# Side-chain substitutions in a nanobody designed against a DUF4440 protein

The starting design is a 126-residue nanobody (VHH) that has no reliably predicted position on its target, a DUF4440 domain-containing protein from Microbacterium testaceum. All structures and binding changes described here are computed for each variant, not measured.

Target sequence: MDTEAAWAAERALLRPDVRHDETALRTLLAPDFREFGQSGRAYDRNQMIAALLVSPGEDVPIHLSEQTTLPLGPDTVLLTYLLSHDGRLSRRSSVWRCADGEPRLVFHQGTSVGG

Starting nanobody: EVQLVESGGGLVQPGGSLRLSCAASGRTSSIKAMAWFRQAPGQEREFVAGISLTTYVELYADSVRGRFTNSRDNSKNTLYLQMNSLRAEDTAVYYCAATTTFNFSKMTRVEGYDYWGQGTLVTVSS

A model of the two together, with the target as the first chain:
Amino acid sequence: MDTEAAWAAERALLRPDVRHDETALRTLLAPDFREFGQSGRAYDRNQMIAALLVSPGEDVPIHLSEQTTLPLGPDTVLLTYLLSHDGRLSRRSSVWRCADGEPRLVFHQGTSVGG
Amino acid sequence: EVQLVESGGGLVQPGGSLRLSCAASGRTSSIKAMAWFRQAPGQEREFVAGISLTTYVELYADSVRGRFTNSRDNSKNTLYLQMNSLRAEDTAVYYCAATTTFNFSKMTRVEGYDYWGQGTLVTVSS
């Protein structure tokens, strides 16, 4: 398991150019990917990609803090962190599977902090 | 076939900055990742910074994190390395490397790269 590869891939998914690149997204998101968004909406891979491709690409500073890495198995890791984006805070969790040297995001959930 | 040509090396004082360029030519559409390595006299070639061209995932050696930054010209297969806050221990020949068979587990390893440039010398000295 390569936890640095998982963190590098997590950071890549936060980049606007990656979030507007369907090929990169299909490489990084597992076929069985699921996300629960901050609004409570659930997304599969195709739904998430469609939503990202139409969203505004903004070059807004982001900051990650409180990073924690928890191995869940030989090829699987849970990442958690606090994300500051455009003055808004959210707690994030991501489950990455890193089989064959290819990190693939299996699950992501974001929860808003505060009101 | 892929050819890599580095440029931008030179003499700089400690604390200074340099920007290295790596221009790729040939069958550049097949390149999946590019990286910078460096080699000081009597030492093995060591990883400095790398980037996937398909996913834009970036990795940096601990010794340069926060000081060196990769960037790319989106219309070209040209990789730049912005080196800030240079130190004497950064003195080395810097090599650009590329691969068409990218694997994250080999991203920081010499064996992960198929094509190499000739190198550009960076000297950090008073």
């Amino acid at each position: 398991m390569d936890t640095e590869a998982a963190w590098a891939a997590e950071r890549a998914l936060l980049r606007p150019d990656v979030r507007h690149d369907e090929t990169a997204l299909r490489t990084l998101l597992a076929p069985d990917f699921r996300e629960f968004g901050q609004s409570g909406r659930a997304y599969d891979r195709n739904q998430m990609i469609a939503a990202l491709l139409v969203s505004p690409g903004e070059d807004v500073p982001i900051h990650l803090s409180e990073q924690t890495t928890l191995p869940l198995g030989p090829d699987t890791v849970l990442l958690t962190y606090l994300l500051s984006h455009d003055g808004r805070l959210s707690r994030r969790s991501s489950v990455w599977r890193c089989a064959d040297g290819e990190p693939r995001l299996v699950f992501h959930q974001g929860t808003s902090v505060g009101g | 076939e892929v050819q890599l040509v580095e440029s931008g090396g030179g003499l700089v004082q400690p604390g200074g900055s340099l920007r290295l360029s790596c221009a790729a030519s040939g069958r550049t559409s097949s390149i999946k990742a590019m990286a910078w390595f460096r080699q000081a006299p009597g030492q093995e070639r060591e990883f400095v910074a790398g980037i996937s061209l398909t996913t834009y995932v970036e990795l940096y050696a601990d010794s340069v994190r926060g000081r060196f930054t990769n960037s790319r010209d989106n219309s070209k297969n040209t990789l730049y390395l912005q080196m800030n806050s240079l130190r004497a221990e950064d003195t080395a020949v810097y090599y650009c490397a590329a691969t068409t068979t990218f694997n994250f587990s080999k991203m920081t390893r010499v064996e992960g790269y198929d094509y190499w440039g000739q190198g550009t010398l960076v000297t950090v000295s008073s």

Residues are numbered sequentially along each chain, without an antibody numbering scheme.

## 1. Positions 56 and 103

Once aspartate is introduced in place of Tyr56 (CDR2) and tyrosine in place of Asn103 (CDR3), the nanobody becomes a weaker predicted binder. Neither it nor the starting design is placed reliably, so contacts cannot explain the difference.

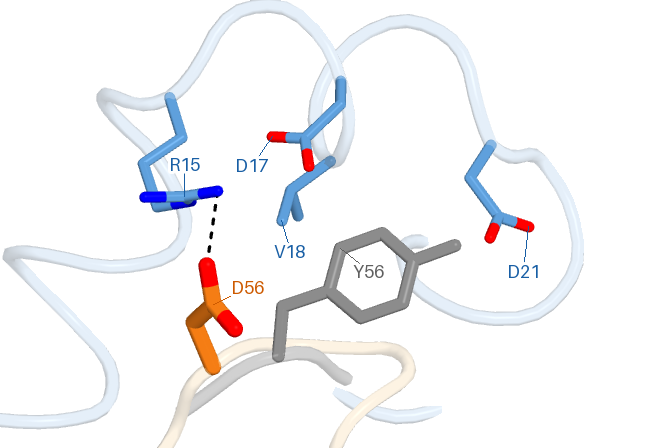
Aspartate in place of Tyr56 near target Arg15, Asp17, Val18 and Asp21, with the old side chain gray, the new one orange and target residues blue. Only one of the repeated predictions is pictured each time, with dashes for its possible hydrogen bonds; only those that persist from model to model count as bonds in the text.

## 2. Positions 56 and 59

Our calculations indicate that valine in place of Tyr56, with methionine in place of Leu59, disfavors complex formation. These CDR2 substitutions exchange an aromatic ring for a short branched group, and a branched chain for a flexible one. The binding mode stays unresolved, leaving the cause unknown.

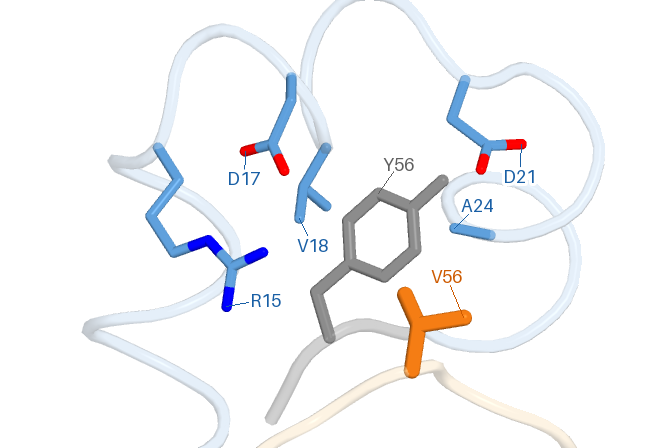
Valine in place of Tyr56, with target Arg15, Asp17, Val18, Asp21 and Ala24.

## 3. Positions 56 and 104

Introduced together, aspartate in place of Tyr56 and tyrosine in place of Phe104 (CDR3) are a setback for predicted binding. Both add polarity, but there is no dependable interface to interpret. Asp56 has now appeared in two weaker candidates, though never alone.

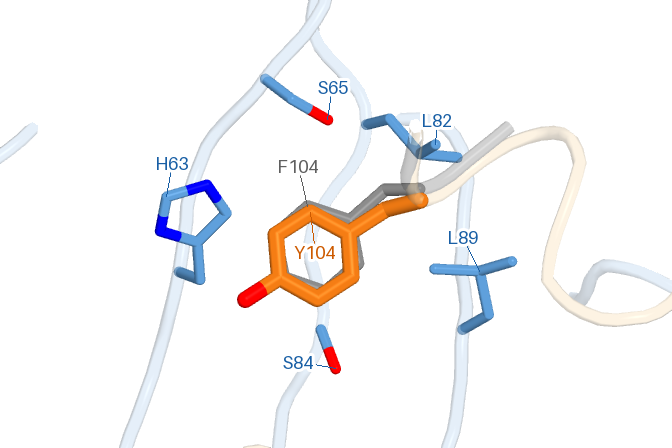
Tyrosine in place of Phe104, with the old binder laid onto the new pose near target His63, Ser65, Leu82, Ser84 and Leu89.

## 4. Position 57

With tyrosine in place of Val57 in CDR2, the nanobody is expected to bind more weakly. The larger side chain may be hard to accommodate, but the placement is too uncertain to show this. The starting design remains the best design so far.

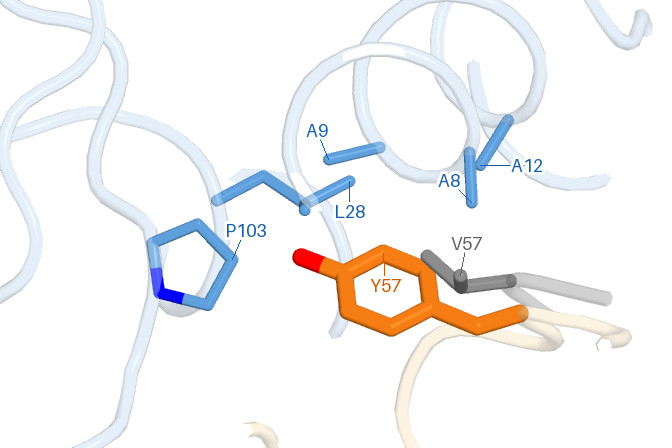
Tyrosine in place of Val57, with target Ala8, Ala9, Ala12, Leu28 and Pro103.

## 5. Positions 56 and 103

The calculations indicate that methionine in place of Tyr56, with arginine in place of Asn103, favors complex formation. A well-defined pose now emerges. Met56 rests against target Arg15 and Val18, where its flexible, nonpolar chain can plausibly fit along the arginine's hydrocarbon stem and the valine's methyl groups.

Arg103 lies against target Glu102 and forms a salt bridge with it, which neutral asparagine could not do. Either substitution may be responsible for the gain, and both are carried forward.

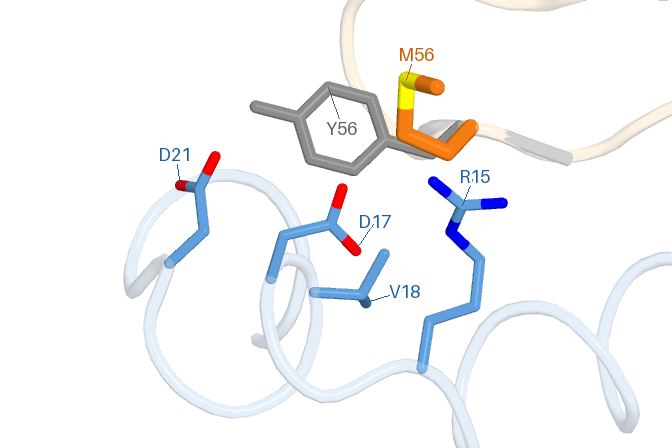
Methionine in place of Tyr56, with target Arg15, Asp17, Val18 and Asp21.

## 6. Position 59

Introduced into this binder, phenylalanine in place of Leu59 is a large setback for predicted binding. Leu59 touches Ala8 on a target helix, whereas the phenylalanine variant loses its defined pose. Both side chains are hydrophobic, so shape is the likely problem: a rigid ring may not fit where leucine does.

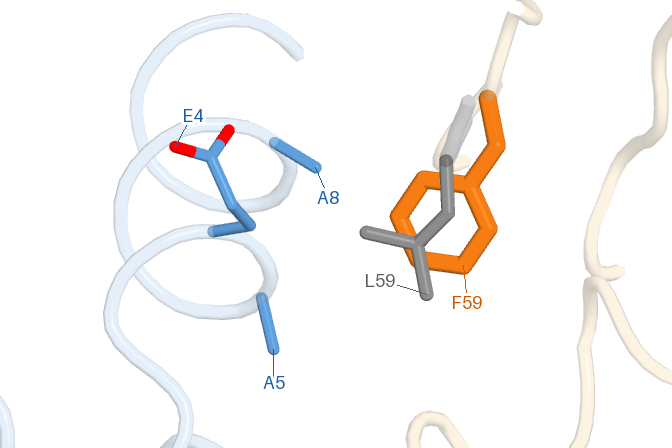
Phenylalanine in place of Leu59, with target Glu4, Ala5 and Ala8.

## 7. Positions 55 and 59

Once arginine is introduced in place of Thr55 (CDR2) and phenylalanine in place of Leu59, predicted binding becomes much weaker. Thr55 sits against target Thr27 and Leu28, but the variant cannot be placed reliably. A long, charged side chain seems ill suited to that uncharged patch. However, Phe59 alone already unsettles the complex, so the effect of Arg55 is unknown.

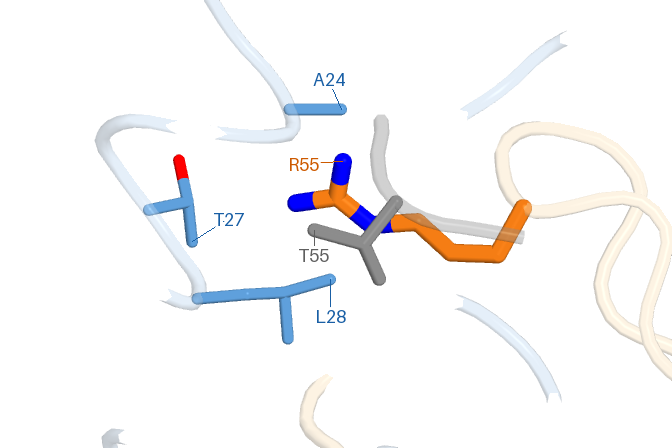
Arginine in place of Thr55, with target Ala24, Thr27 and Leu28.

## 8. Position 99

Our calculations indicate that glycine in place of Thr99 in CDR3 favors complex formation. Neither residue makes a persistent contact with the target, so the effect appears indirect. Elsewhere, binder Phe104 gains contact with target Leu28 and binder Ser105 gains a hydrogen bond to target Glu102, while binder Glu58 loses its salt bridge to target Arg15.

Glycine permits backbone conformations that threonine resists, and may let CDR3 settle more closely onto the target. This candidate becomes the best design so far.

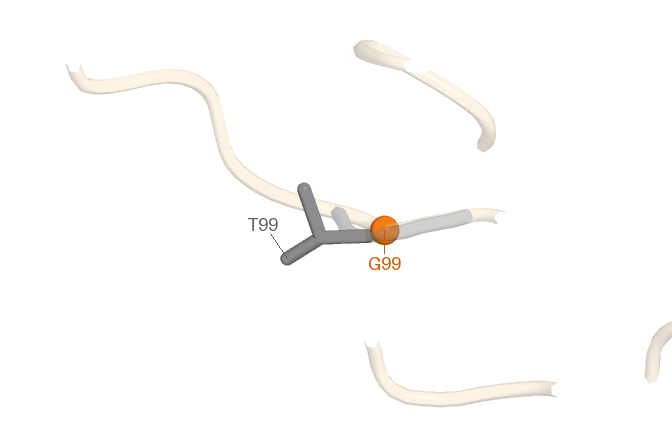
Glycine in place of Thr99, with no target residue close enough to be drawn.

## 9. Positions 54 and 104

Together, leucine in place of Thr54 (CDR2) and asparagine in place of Phe104 are a major setback for computed binding. Thr54 only grazes target Asp21, Ala24 and Thr27. Phe104, by contrast, contacts target Ala9, Leu28, Glu102 and Pro103, and makes a backbone hydrogen bond to Glu102.

The variant has no stable placement. Losing a ring that bridges the target's helices and loop is the likelier cause, although Leu54 may also contribute.

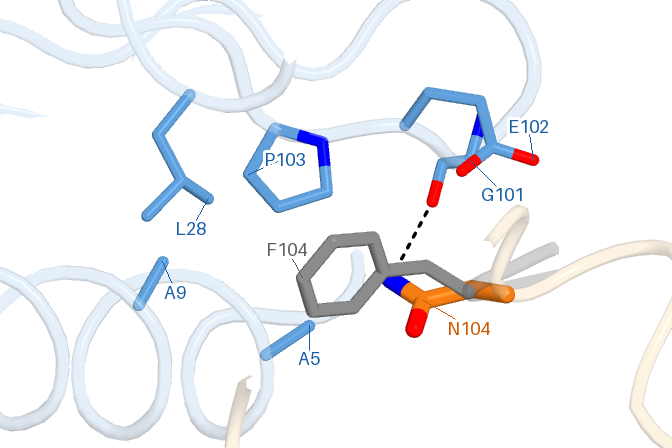
Asparagine in place of Phe104, with target Ala5, Ala9, Leu28, Gly101, Glu102 and Pro103.

## 10. Position 103

Once serine is introduced in place of Arg103, the nanobody becomes a weaker predicted binder. In the best design so far, Arg103 lies along target Glu102 and forms salt bridges with both Asp100 and Glu102. Short, neutral serine only brushes Glu102.

Binder Ser105 also loses contact with target Gly101, and a new contact between binder Phe104 and target Ala5 does not compensate. This single substitution suggests that arginine's reach and charge suit the acidic loop.

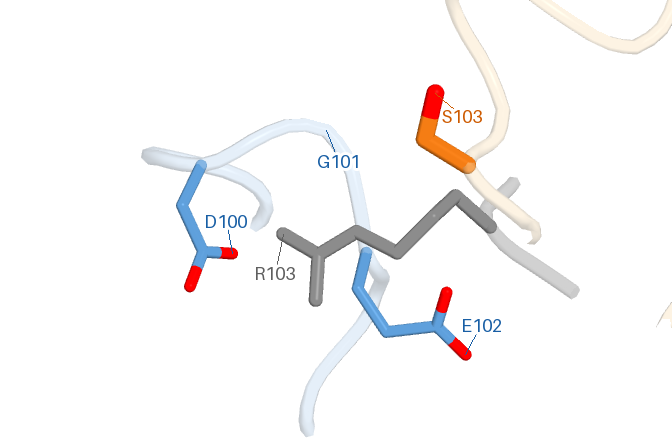
Serine in place of Arg103, with target Asp100, Gly101 and Glu102.

## 11. Positions 104 and 105

The calculations indicate that tyrosine in place of Phe104, with arginine in place of Ser105, disfavors complex formation. Tyr104 keeps the contacts with target Glu102 and Pro103 and the backbone hydrogen bond, but exchanges Ala9 and Leu28 for Ala5. Its hydroxyl may be unwelcome among these nonpolar residues.

Arg105 still touches target Gly101 and bonds to the backbone of Asp100, but loses both of serine's hydrogen bonds to Glu102. It forms no salt bridge despite the nearby acids. Either substitution could account for the decline.

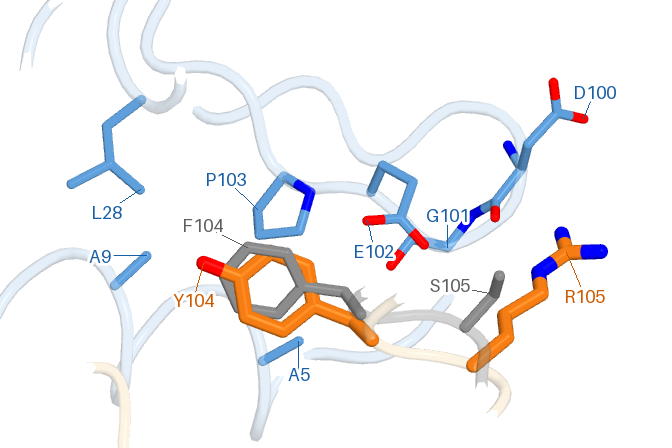
Tyrosine in place of Phe104 and arginine in place of Ser105, with target Ala5, Ala9, Leu28 and Asp100 to Pro103.

## 12. Positions 103 and 105

Introduced into this binder, tyrosine in place of Arg103 and threonine in place of Ser105 are a large setback for predicted binding. The original pair grips the target loop from Asp100 to Glu102, whereas the variant has no dependable pose. Tyrosine cannot form arginine's salt bridges, and threonine's extra methyl may crowd the loop, but these effects cannot be separated.

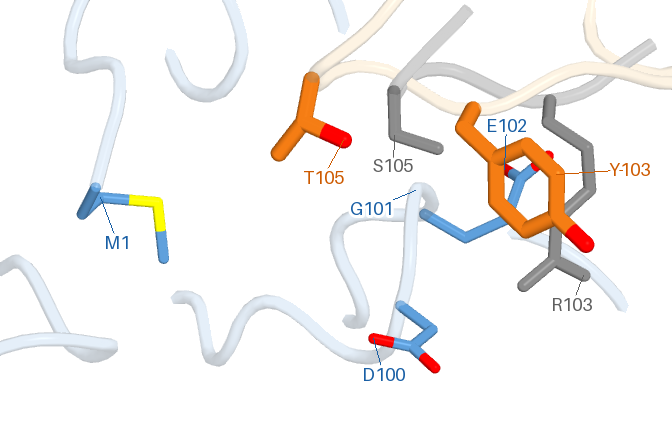
Threonine in place of Ser105 and tyrosine in place of Arg103, with target Met1, Asp100, Gly101 and Glu102.

## 13. Positions 54 and 55

With valine in place of both Thr54 and Thr55, the nanobody becomes a tighter predicted binder. Each substitution replaces a hydroxyl with a methyl group at nearly constant size. Val54, like threonine, only skims target Asp21, Ala24 and Thr27. Val55 keeps the contacts with target Thr27 and Leu28 and adds Ala24.

A less polar surface may suit this helical patch, although neither valine is tested alone. Both are carried forward.

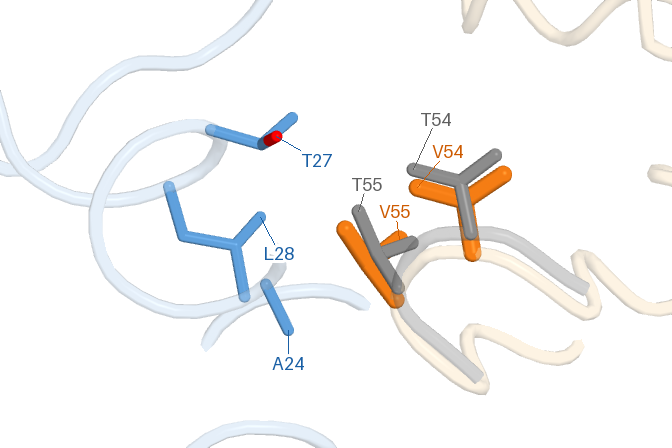
Valine in place of Thr54 and Thr55, with target Ala24, Thr27 and Leu28.

## 14. Positions 55 and 103

Our calculations indicate that threonine in place of Val55, with proline in place of Arg103, strongly disfavors complex formation. Thr55 retains target Thr27 and Leu28 but gives up Ala24. Proline at 103 loses the salt bridge to target Glu102 and scarcely reaches that residue.

Binder Phe104 also shifts from target Ala9 and Leu28 to Ala5, and binder Ser105 loses its backbone hydrogen bond to Glu102. These losses cluster in CDR3, suggesting that proline's constrained backbone distorts the loop.

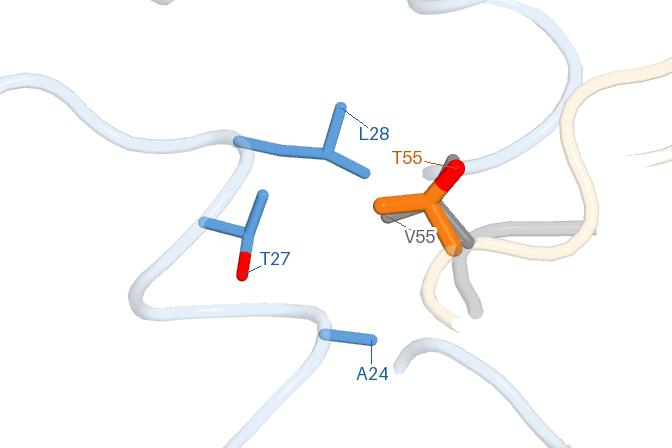
Threonine in place of Val55, with target Ala24, Thr27 and Leu28.

## 15. Positions 55 and 57

Introduced together, threonine in place of Val55 and alanine in place of Val57 are a large improvement for predicted binding. Thr55 again loses target Ala24 while keeping Thr27 and Leu28. Val57 touches target Ala8 and Ala9, whereas Ala57 touches only Ala8.

These reduced contacts do not explain the gain. A smaller side chain may let CDR2 sit more comfortably against the helix, but Ala57 is not tested alone. The result does show that Thr55 can be tolerated, pointing further to proline as the problem in the preceding candidate. Both substitutions are kept.

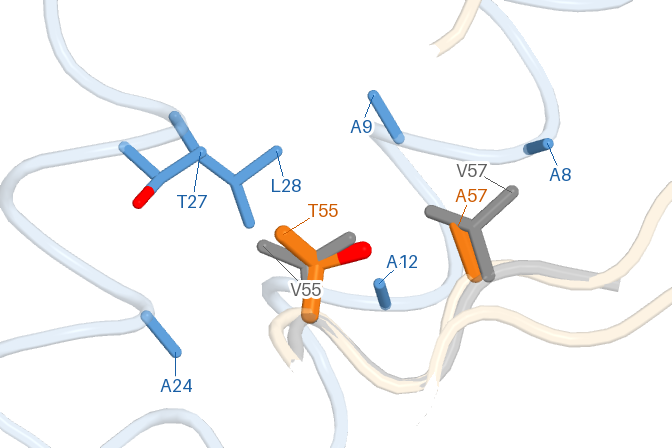
Threonine in place of Val55 and alanine in place of Val57, with target Ala8, Ala9, Ala12, Ala24, Thr27 and Leu28.

## What the predictions favor

Candidate 15 is the best design overall, with a confidently modelled interface and much stronger predicted binding than the starting design. It differs from the start at Val54, Met56, Ala57, Gly99 and Arg103.

Final nanobody: EVQLVESGGGLVQPGGSLRLSCAASGRTSSIKAMAWFRQAPGQEREFVAGISLVTMAELYADSVRGRFTNSRDNSKNTLYLQMNSLRAEDTAVYYCAAGTTFRFSKMTRVEGYDYWGQGTLVTVSS

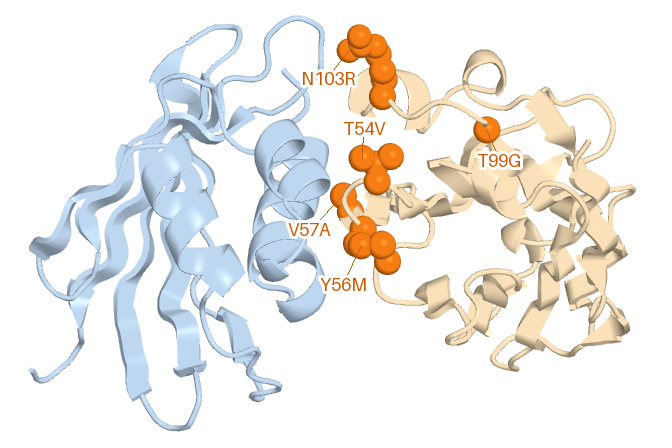
The final complex, with the target pale blue, the binder pale orange and side chains that differ from the start as orange spheres.

Against the target's helices and the adjoining Arg15, the predictions favor small or aliphatic CDR2 side chains. Thr55 meets target Thr27 and Leu28, Met56 meets Arg15 and Val18, Ala57 meets Ala8, and Leu59 meets Glu4 and Ala8. Val54 is peripheral, while framework Arg65 adds a salt bridge to target Glu4.

In CDR3, they favor phenylalanine at 104, spanning target Ala5, Ala9, Leu28, Glu102 and Pro103, and a small hydrogen-bonding serine at 105 beside Gly101 and Glu102. Glycine at 99 seems to help indirectly. Arginine is preferred at 103, although in the final model it rests on target Glu102 without the earlier salt bridges.

The clearest things to avoid are aromatic bulk at 57 or 59 and the loss of arginine at 103. More polar residues at 104 and larger ones at 105 also appear unfavorable, though that evidence comes only from paired substitutions.